Scientist: The target is a bacterial PglD N-terminal domain-containing protein.

Target sequence: MARQLVIYGAGGFGREVLQVVRDINGARPGTWDVVGFALDEQFVSASLVQGLPVVGSVDWLARNPQVEVVIAIGAPAARCRIARRIAQEVGNRFATLVHPRAWLGQNVQVGEGSVICAGALVTTDISIASHVHVNIGATIGHDAILGDFVTLNPSVNVSGNVHLAEGVEVGTGSVLLPKVIVGEWAIVGAGAVVTREVPADATVVGAPARVIKTRSHGWQGQ

Starting minibinder: GLTLADLDAASVESEAGKVRQFLMGLELYDKGEFASFSDLSDKLAKRFGVKDEDKFFSFVQSTNQMAVDPEAAAKAVVAYVKKQ

Folding the sequences together gives this model.
Amino acid sequence: MARQLVIYGAGGFGREVLQVVRDINGARPGTWDVVGFALDEQFVSASLVQGLPVVGSVDWLARNPQVEVVIAIGAPAARCRIARRIAQEVGNRFATLVHPRAWLGQNVQVGEGSVICAGALVTTDISIASHVHVNIGATIGHDAILGDFVTLNPSVNVSGNVHLAEGVEVGTGSVLLPKVIVGEWAIVGAGAVVTREVPADATVVGAPARVIKTRSHGWQGQ
Amino acid sequence: GLTLADLDAASVESEAGKVRQFLMGLELYDKGEFASFSDLSDKLAKRFGVKDEDKFFSFVQSTNQMAVDPEAAAKAVVAYVKKQ
Repeated sequence: MARQLVIYGAGGFGREVLQVVRDINGARPGTWDVVGFALDEQFVSASLVQGLPVVGSVDWLARNPQVEVVIAIGAPAARCRIARRIAQEVGNRFATLVHPRAWLGQNVQVGEGSVICAGALVTTDISIASHVHVNIGATIGHDAILGDFVTLNPSVNVSGNVHLAEGVEVGTGSVLLPKVIVGEWAIVGAGAVVTREVPADATVVGAPARVIKTRSHGWQGQ
Repeated sequence: GLTLADLDAASVESEAGKVRQFLMGLELYDKGEFASFSDLSDKLAKRFGVKDEDKFFSFVQSTNQMAVDPEAAAKAVVAYVKKQ
């Protein structure tokens, strides 16, 4: 029997995650039964998103404990808050989605709630933790470690032995050179070339990347 | 086209003005006029008179991604600012 799924978040990435699920079903019919989108009422502007209903929010999940949830919110801070709210308040299982056109090599671990999109290339001896997004065309080199709630936006290149701590967000088209360590809740701006360690809570931009902002510890909890 | 000068000149006194400011900011961000979404957020915080830039950034980034479209995001952000 197909597993029931709701996609939390109905923005652009939510619709892309719906496409990931539909492609999974195309490759293996009967895998997922997508019930619809979950979204807090304040963000609702339509009753249907790509032909599927907006079913409710966390209260709806509480009434439907058999339904699995995938969080389709790119910002790590927001995804983390939503994941913790769901885990603490309702306890629905988190779905892990790997697009049939992603390539995963040997000895790759993928944690619960993570989404690996089409064209992602994940080589070998790689640890991808929980609620990680690896977007279209991203590449991950050998021995990389990605912490919980990491976001790799489209076409990001993660070289070998890179460590991305919890909550790191890497902007579209960025390159992380080998052995780079990026501290928790740091943000790498789109198109950056990261050649050196990035401190926790820092935002870096440019090639070579430089710190342009450092936020207070715990900013992601707001 | 829309420019950073246009953004700076636009009024932010009304709720409708703030909605337009947010949408203008997003358009400029999409055109590459900001080094990061963080820079856009901090500029809007200043324009809207929001004191805690970090709290605002955390809210705006998540709201922009949760909302079904930019106008919904803008309205949610303006409602947040009003409650501050």

Colleague: All structures and binding changes here are computed predictions, not laboratory measurements.

Scientist: What does p.Ala35Met + p.Ser38Tyr + p.Asp54Glu + p.Met66Phe do to the binder?

Colleague: It ranks far worse than the start, our reference. Originally, binder Ser38 and Asp54 engage target Arg215, while Met66 rests against target Phe43. The variant has no reliable pose, so the cause is unclear.

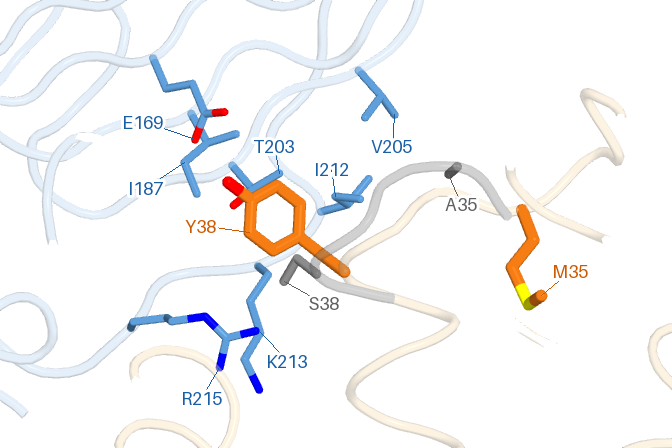
p.Ser38Tyr + p.Ala35Met overlaid on the reference pose near target Val205 and Arg215, with old side chains gray, new ones orange and target residues blue. The close-ups each come from a single predicted structure, whose polar contacts are dashed; the discussion ignores those that don't recur across predictions.

Scientist: And p.Asp42Ala + p.Glu53Tyr + p.Asp54Glu + p.Ser62Asn?

Colleague: This also ranks far worse, and cannot be placed confidently. It removes two acids that pair with target Lys213, a plausible cost that isn't tested separately.

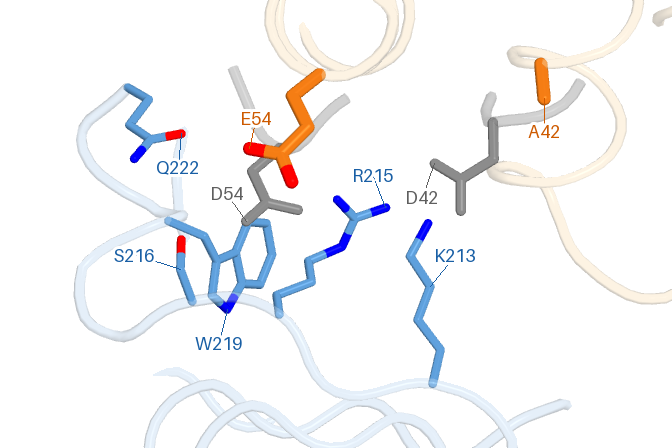
p.Asp54Glu + p.Asp42Ala near target Lys213 and Arg215.

Scientist: What about p.Ser58Ile + p.Thr63Ala, both in helix 4?

Colleague: The pair is predicted to improve binding greatly and becomes the reference. Binder Ile58 gives up serine's hydrogen bond to target Arg81 but nestles against Ala77, Trp219 and Gln220, a patch that may favor a larger nonpolar group. Binder Ala63 still touches target Phe43. Neither substitution can be credited alone.

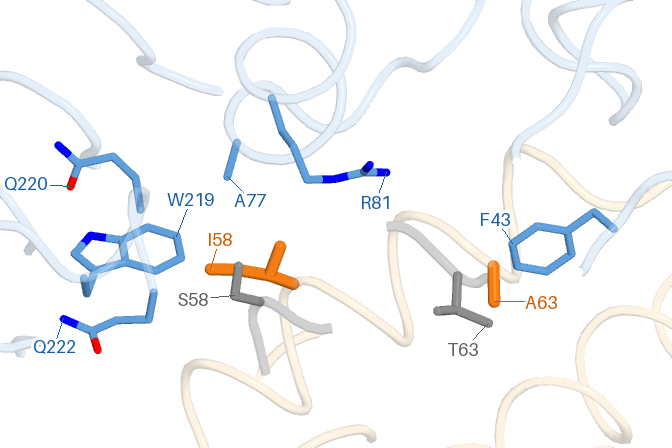
p.Ser58Ile + p.Thr63Ala with target Phe43, Ala77 and Trp219.

Scientist: How does p.Lys55Ala fare, in the same helix?

Colleague: It ranks far worse. Both lysine and alanine touch target Gln222, and the small contact shifts elsewhere don't explain the drop.

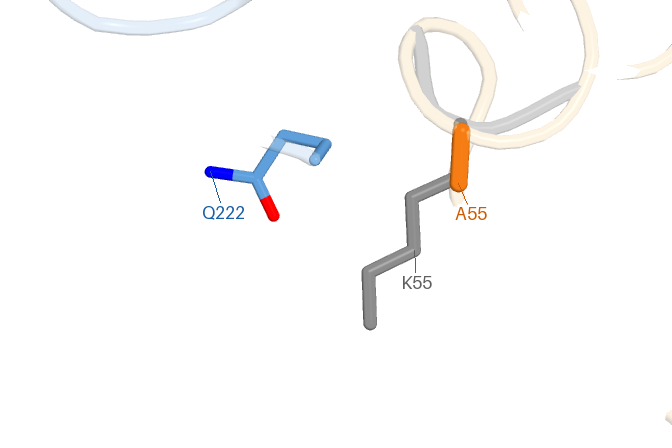
p.Lys55Ala beside target Gln222.

Scientist: And p.Ser36Ala + p.Lys55Ile + p.Ser62Ala + p.Gln65Glu?

Colleague: They are predicted to impair binding severely. In the reference, binder Ser62 hydrogen-bonds to target Arg81, and binder Gln65 to the target backbone at Gly74 and Ala75. Alanine lacks serine's hydroxyl, but with no dependable pose, blame stays uncertain.

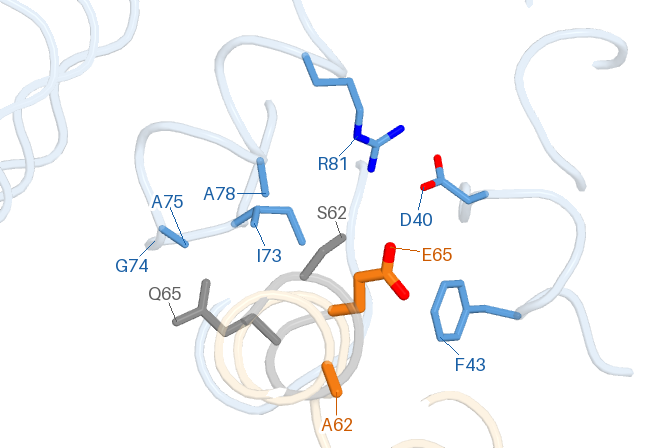
p.Gln65Glu + p.Ser62Ala overlaid on the reference pose near target Gly74, Ala75 and Arg81.

Scientist: What happens with p.Ser36Ile + p.Ser38Glu + p.Ile58Ala + p.Ala63Trp?

Colleague: The variant ranks far worse. Binder Ala58 no longer reaches target Ala77 or Trp219, bulky Trp63 meets target Gln42 and Phe43, and the binder shifts position. Lost packing and added bulk may outweigh Glu38's new salt bridge to target Arg215.

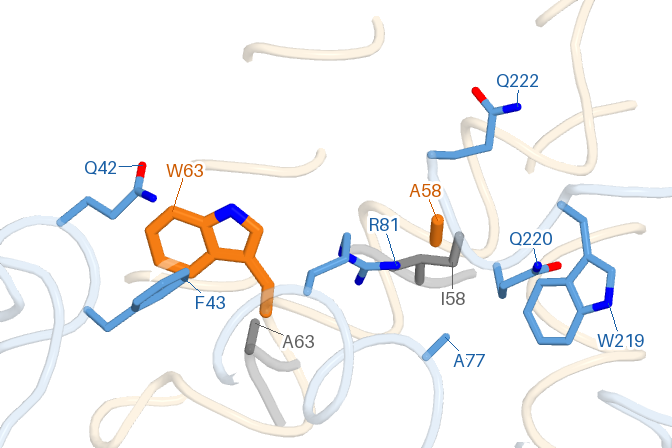
p.Ile58Ala + p.Ala63Trp with target Gln42, Phe43 and Trp219.

Scientist: And p.Met66Gln, late in helix 4?

Colleague: It ranks better and becomes the reference. Methionine lies among target Tyr8, Leu39, Phe43, Ile73 and Ile82. Glutamine keeps part of that packing and hydrogen-bonds to target Asp40 through both its side chain and backbone. This largely hydrophobic pocket apparently rewards satisfying its polar groups.

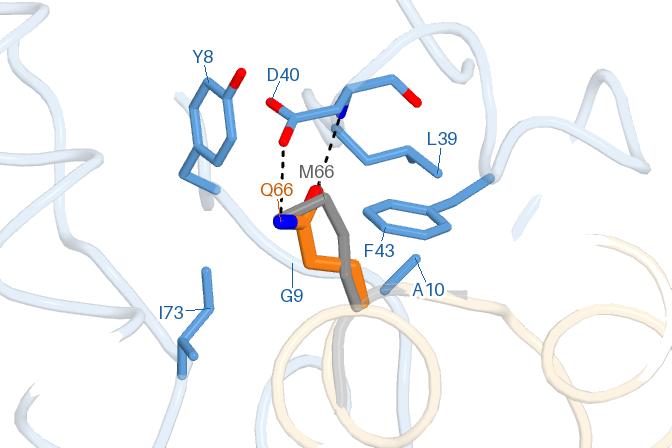
p.Met66Gln with target Asp40, Phe43 and Ile73.

Scientist: How about p.Ser38Lys + p.Asp39Ile + p.Asp54Trp + p.Gln66Asn?

Colleague: That ranks far worse, with no trustworthy pose. Binder Lys38 might repel target Arg215, Trp54 cannot keep aspartate's salt bridge, and the shorter Asn66 may not reach target Asp40.

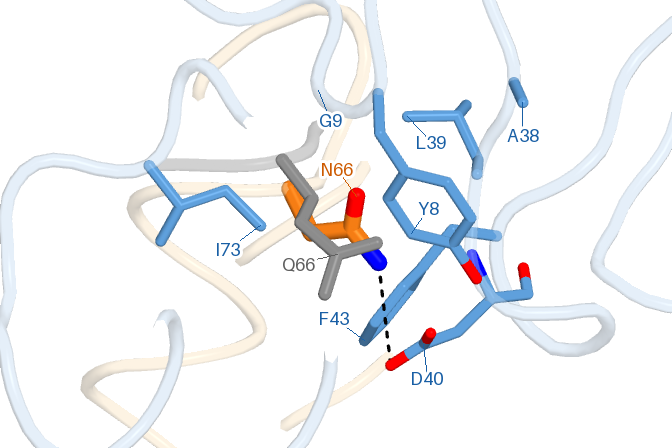
p.Gln66Asn near target Leu39, Asp40 and Phe43.

Scientist: And p.Glu33Met + p.Ala35Leu + p.Ser38Glu + p.Gln65Asp?

Colleague: This set is predicted to impair binding. Binder Glu38 gains salt bridges to target Lys213 and Arg215, while Asp65 keeps the hydrogen bonds to target Gly74 and Ala75 but loses packing there. The two loop substitutions make little or no contact. No single cause stands out.

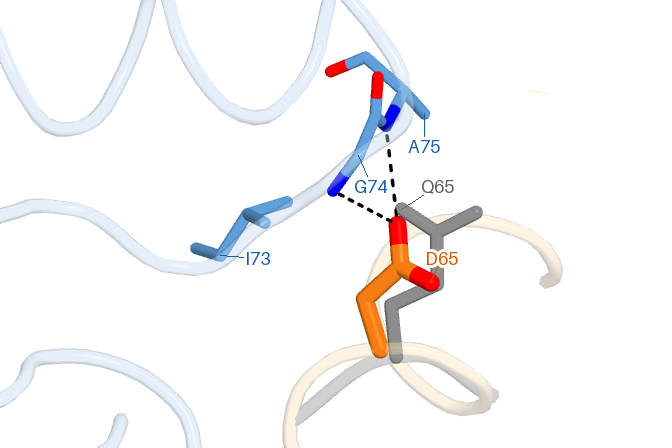
p.Gln65Asp beside target Ile73, Gly74 and Ala75.

Scientist: What does p.Gln66Phe do?

Colleague: It ranks far worse. The ring contacts the pocket's hydrophobic lining but forfeits the hydrogen bonds to target Asp40, suggesting that packing cannot replace them.

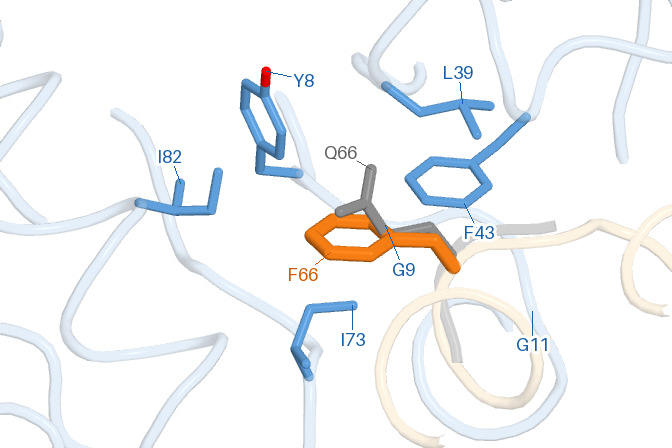
p.Gln66Phe among target Tyr8, Leu39, Phe43 and Ile73.

Scientist: And p.Ser38Asp, in helix 3?

Colleague: Predicted binding is essentially unchanged, so the reference stays. A hydrogen bond to target Arg215 gives way to salt bridges with it and Lys213. The cost of stripping water from these charges may offset their attraction.

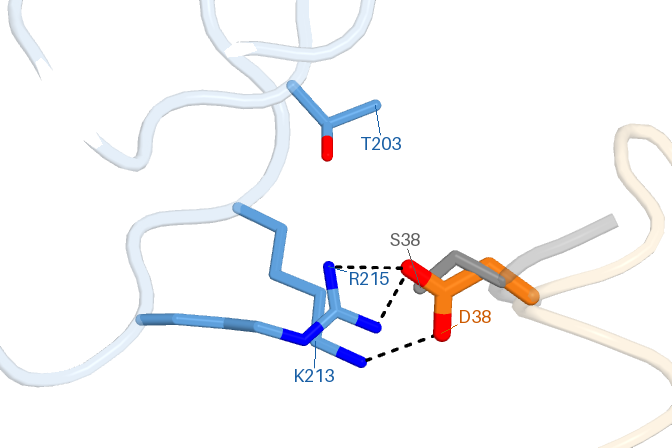
p.Ser38Asp with target Thr203, Lys213 and Arg215.

Scientist: What of p.Asp54Trp + p.Ala76Met?

Colleague: The pair ranks far worse, and its placement is uncertain. Binder Asp54's salt bridge to target Arg215 becomes impossible, and methionine in helix 5 may crowd target Phe43, which alanine already touches.

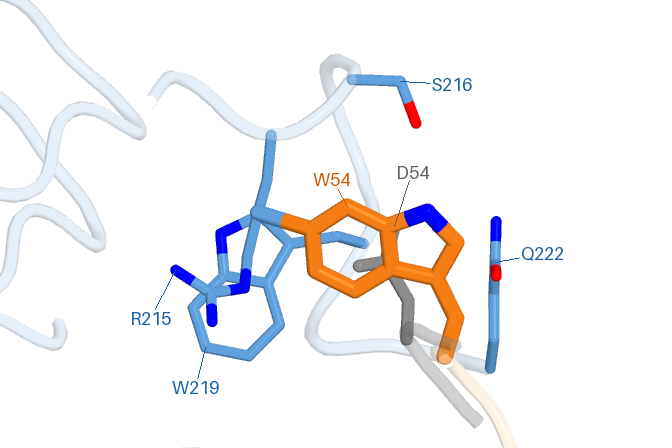
p.Asp54Trp near target Arg215 and Trp219.

Scientist: And p.Asp42Tyr + p.Gln66Leu?

Colleague: Together they are predicted to impair binding sharply. Binder Tyr42 trades a salt bridge with target Lys213 for a hydrogen bond to Arg215, and binder Leu66 cannot hydrogen-bond to target Asp40. Either loss could matter.

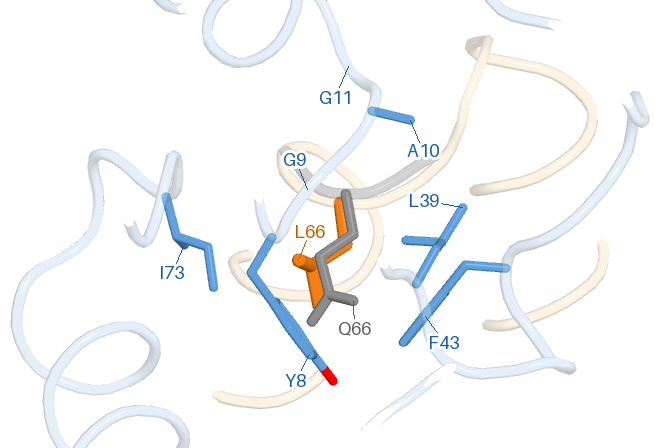
p.Gln66Leu among target Tyr8, Leu39 and Phe43.

Scientist: How does p.Ser38Glu + p.Gln66His compare?

Colleague: It ranks worse. Binder Glu38 pairs with target Lys213 and Arg215. Binder His66 keeps the hydrogen bond to target Asp40's backbone but not its side chain, so it may only partly replace glutamine.

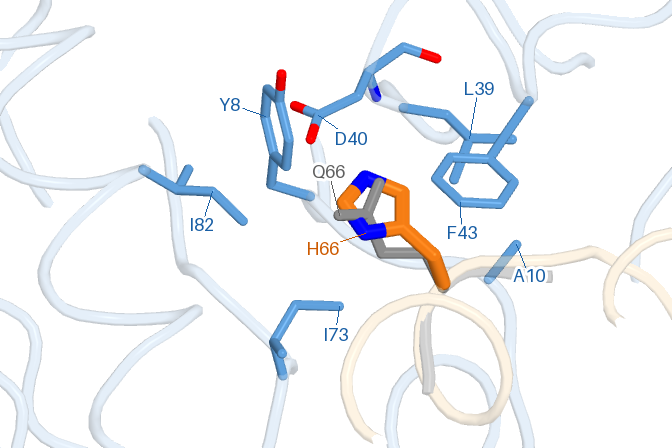
p.Gln66His with target Asp40, Phe43 and Ile73.

Scientist: And p.Ala35Glu + p.Ser38Asp + p.Lys55Glu + p.Gln65Asp?

Colleague: This is predicted to improve binding and becomes the reference. Binder Glu55 leaves target Gln222 for a salt bridge with Arg81, and binder Asp38 engages target Thr203 and Arg215. Binder Asp65 keeps its bonds to the target backbone, while Glu35 only grazes the surface. Complementary charge may help, but no substitution earns sole credit: Asp38 alone is neutral, and Asp65 also appears in a lower-ranked variant.

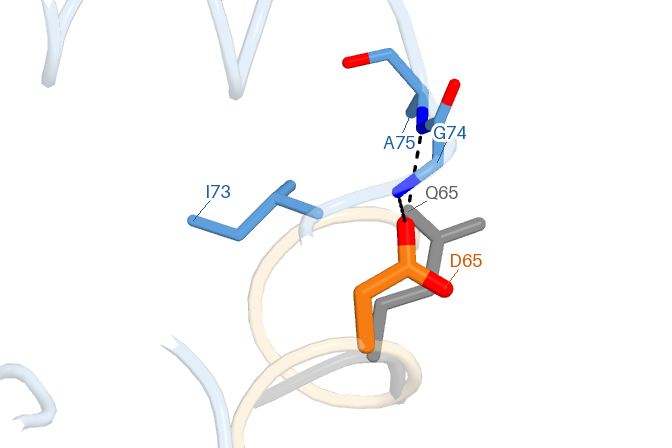
p.Gln65Asp with target Ile73, Gly74 and Ala75.

Scientist: What about p.Glu35Asn + p.Gln66Lys?

Colleague: It ranks far worse. Binder Lys66 loses the hydrogen bonds to target Asp40 and forms no salt bridge, perhaps stranding a charge among hydrophobic residues. Binder Asn35 just brushes target Val205, but may contribute too.

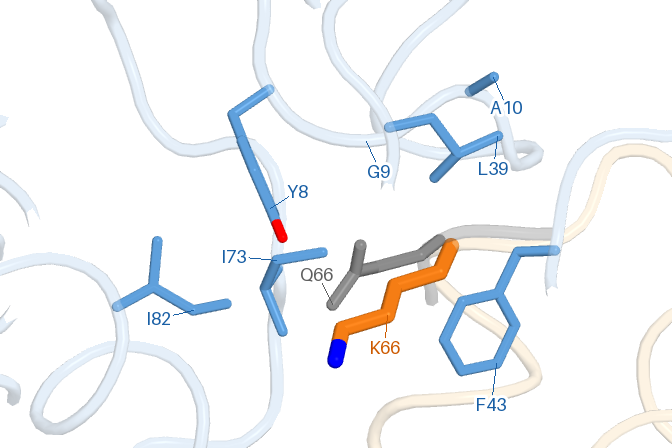
p.Gln66Lys among target Leu39, Phe43 and Ile73.

Scientist: And p.Glu35Trp?

Colleague: It is predicted to impair binding greatly. Glutamate in this loop only skims target Val205 and Ile212, and tryptophan makes no consistent contact. Binder Gln61 loses its hydrogen bond to target Glu169, but the contacts don't account for so large a drop.

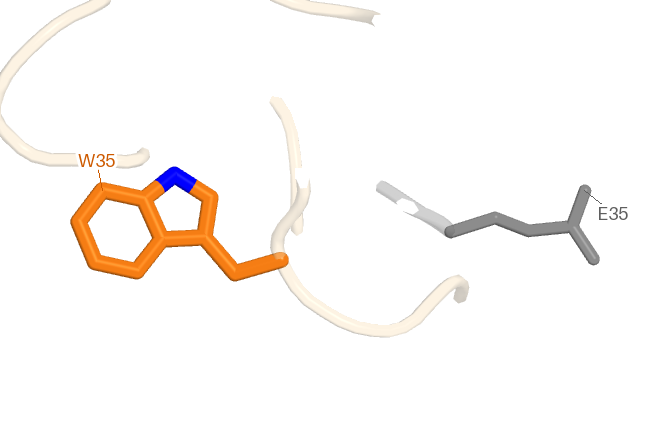
p.Glu35Trp, with the old binder overlaid on the new pose and no target residue near enough to draw.

Scientist: Which design ranks best overall?

Colleague: The one carrying p.Ala35Glu + p.Ser38Asp + p.Lys55Glu + p.Ser58Ile + p.Thr63Ala + p.Gln65Asp + p.Met66Gln. It ranks far better than the start, with a confidently predicted interface.

Its sequence: GLTLADLDAASVESEAGKVRQFLMGLELYDKGEFESFDDLSDKLAKRFGVKDEDEFFIFVQSANDQAVDPEAAAKAVVAYVKKQ

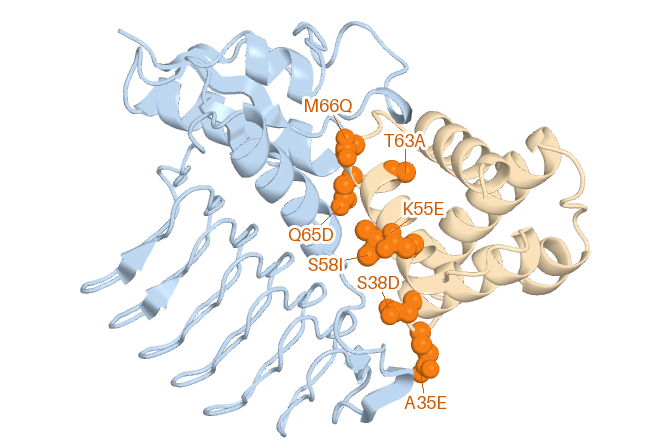
The final complex, with the target pale blue, the binder pale orange and side chains differing from the start as orange spheres.

Scientist: So what does this target want from a binder?

Colleague: The predictions favor an interface carried by helix 4. The clearest preference is glutamine at binder position 66, hydrogen-bonding to target Asp40. The best design also sets hydrophobic Phe57 and Ile58 against target Trp219, small alanines at 63 and 76 against target Phe43, and a hydrogen-bond acceptor at 65 against the target backbone. Acids at binder positions 38, 42, 54 and 55 meet target Lys213, Arg215 and Arg81.

The predictions disfavor phenylalanine at 66, alanine at 55 and tryptophan at 35. Less certainly, since the evidence comes from combined substitutions, they argue against replacing the aspartates at 42 and 54, shrinking Ile58, or adding bulk beside target Phe43.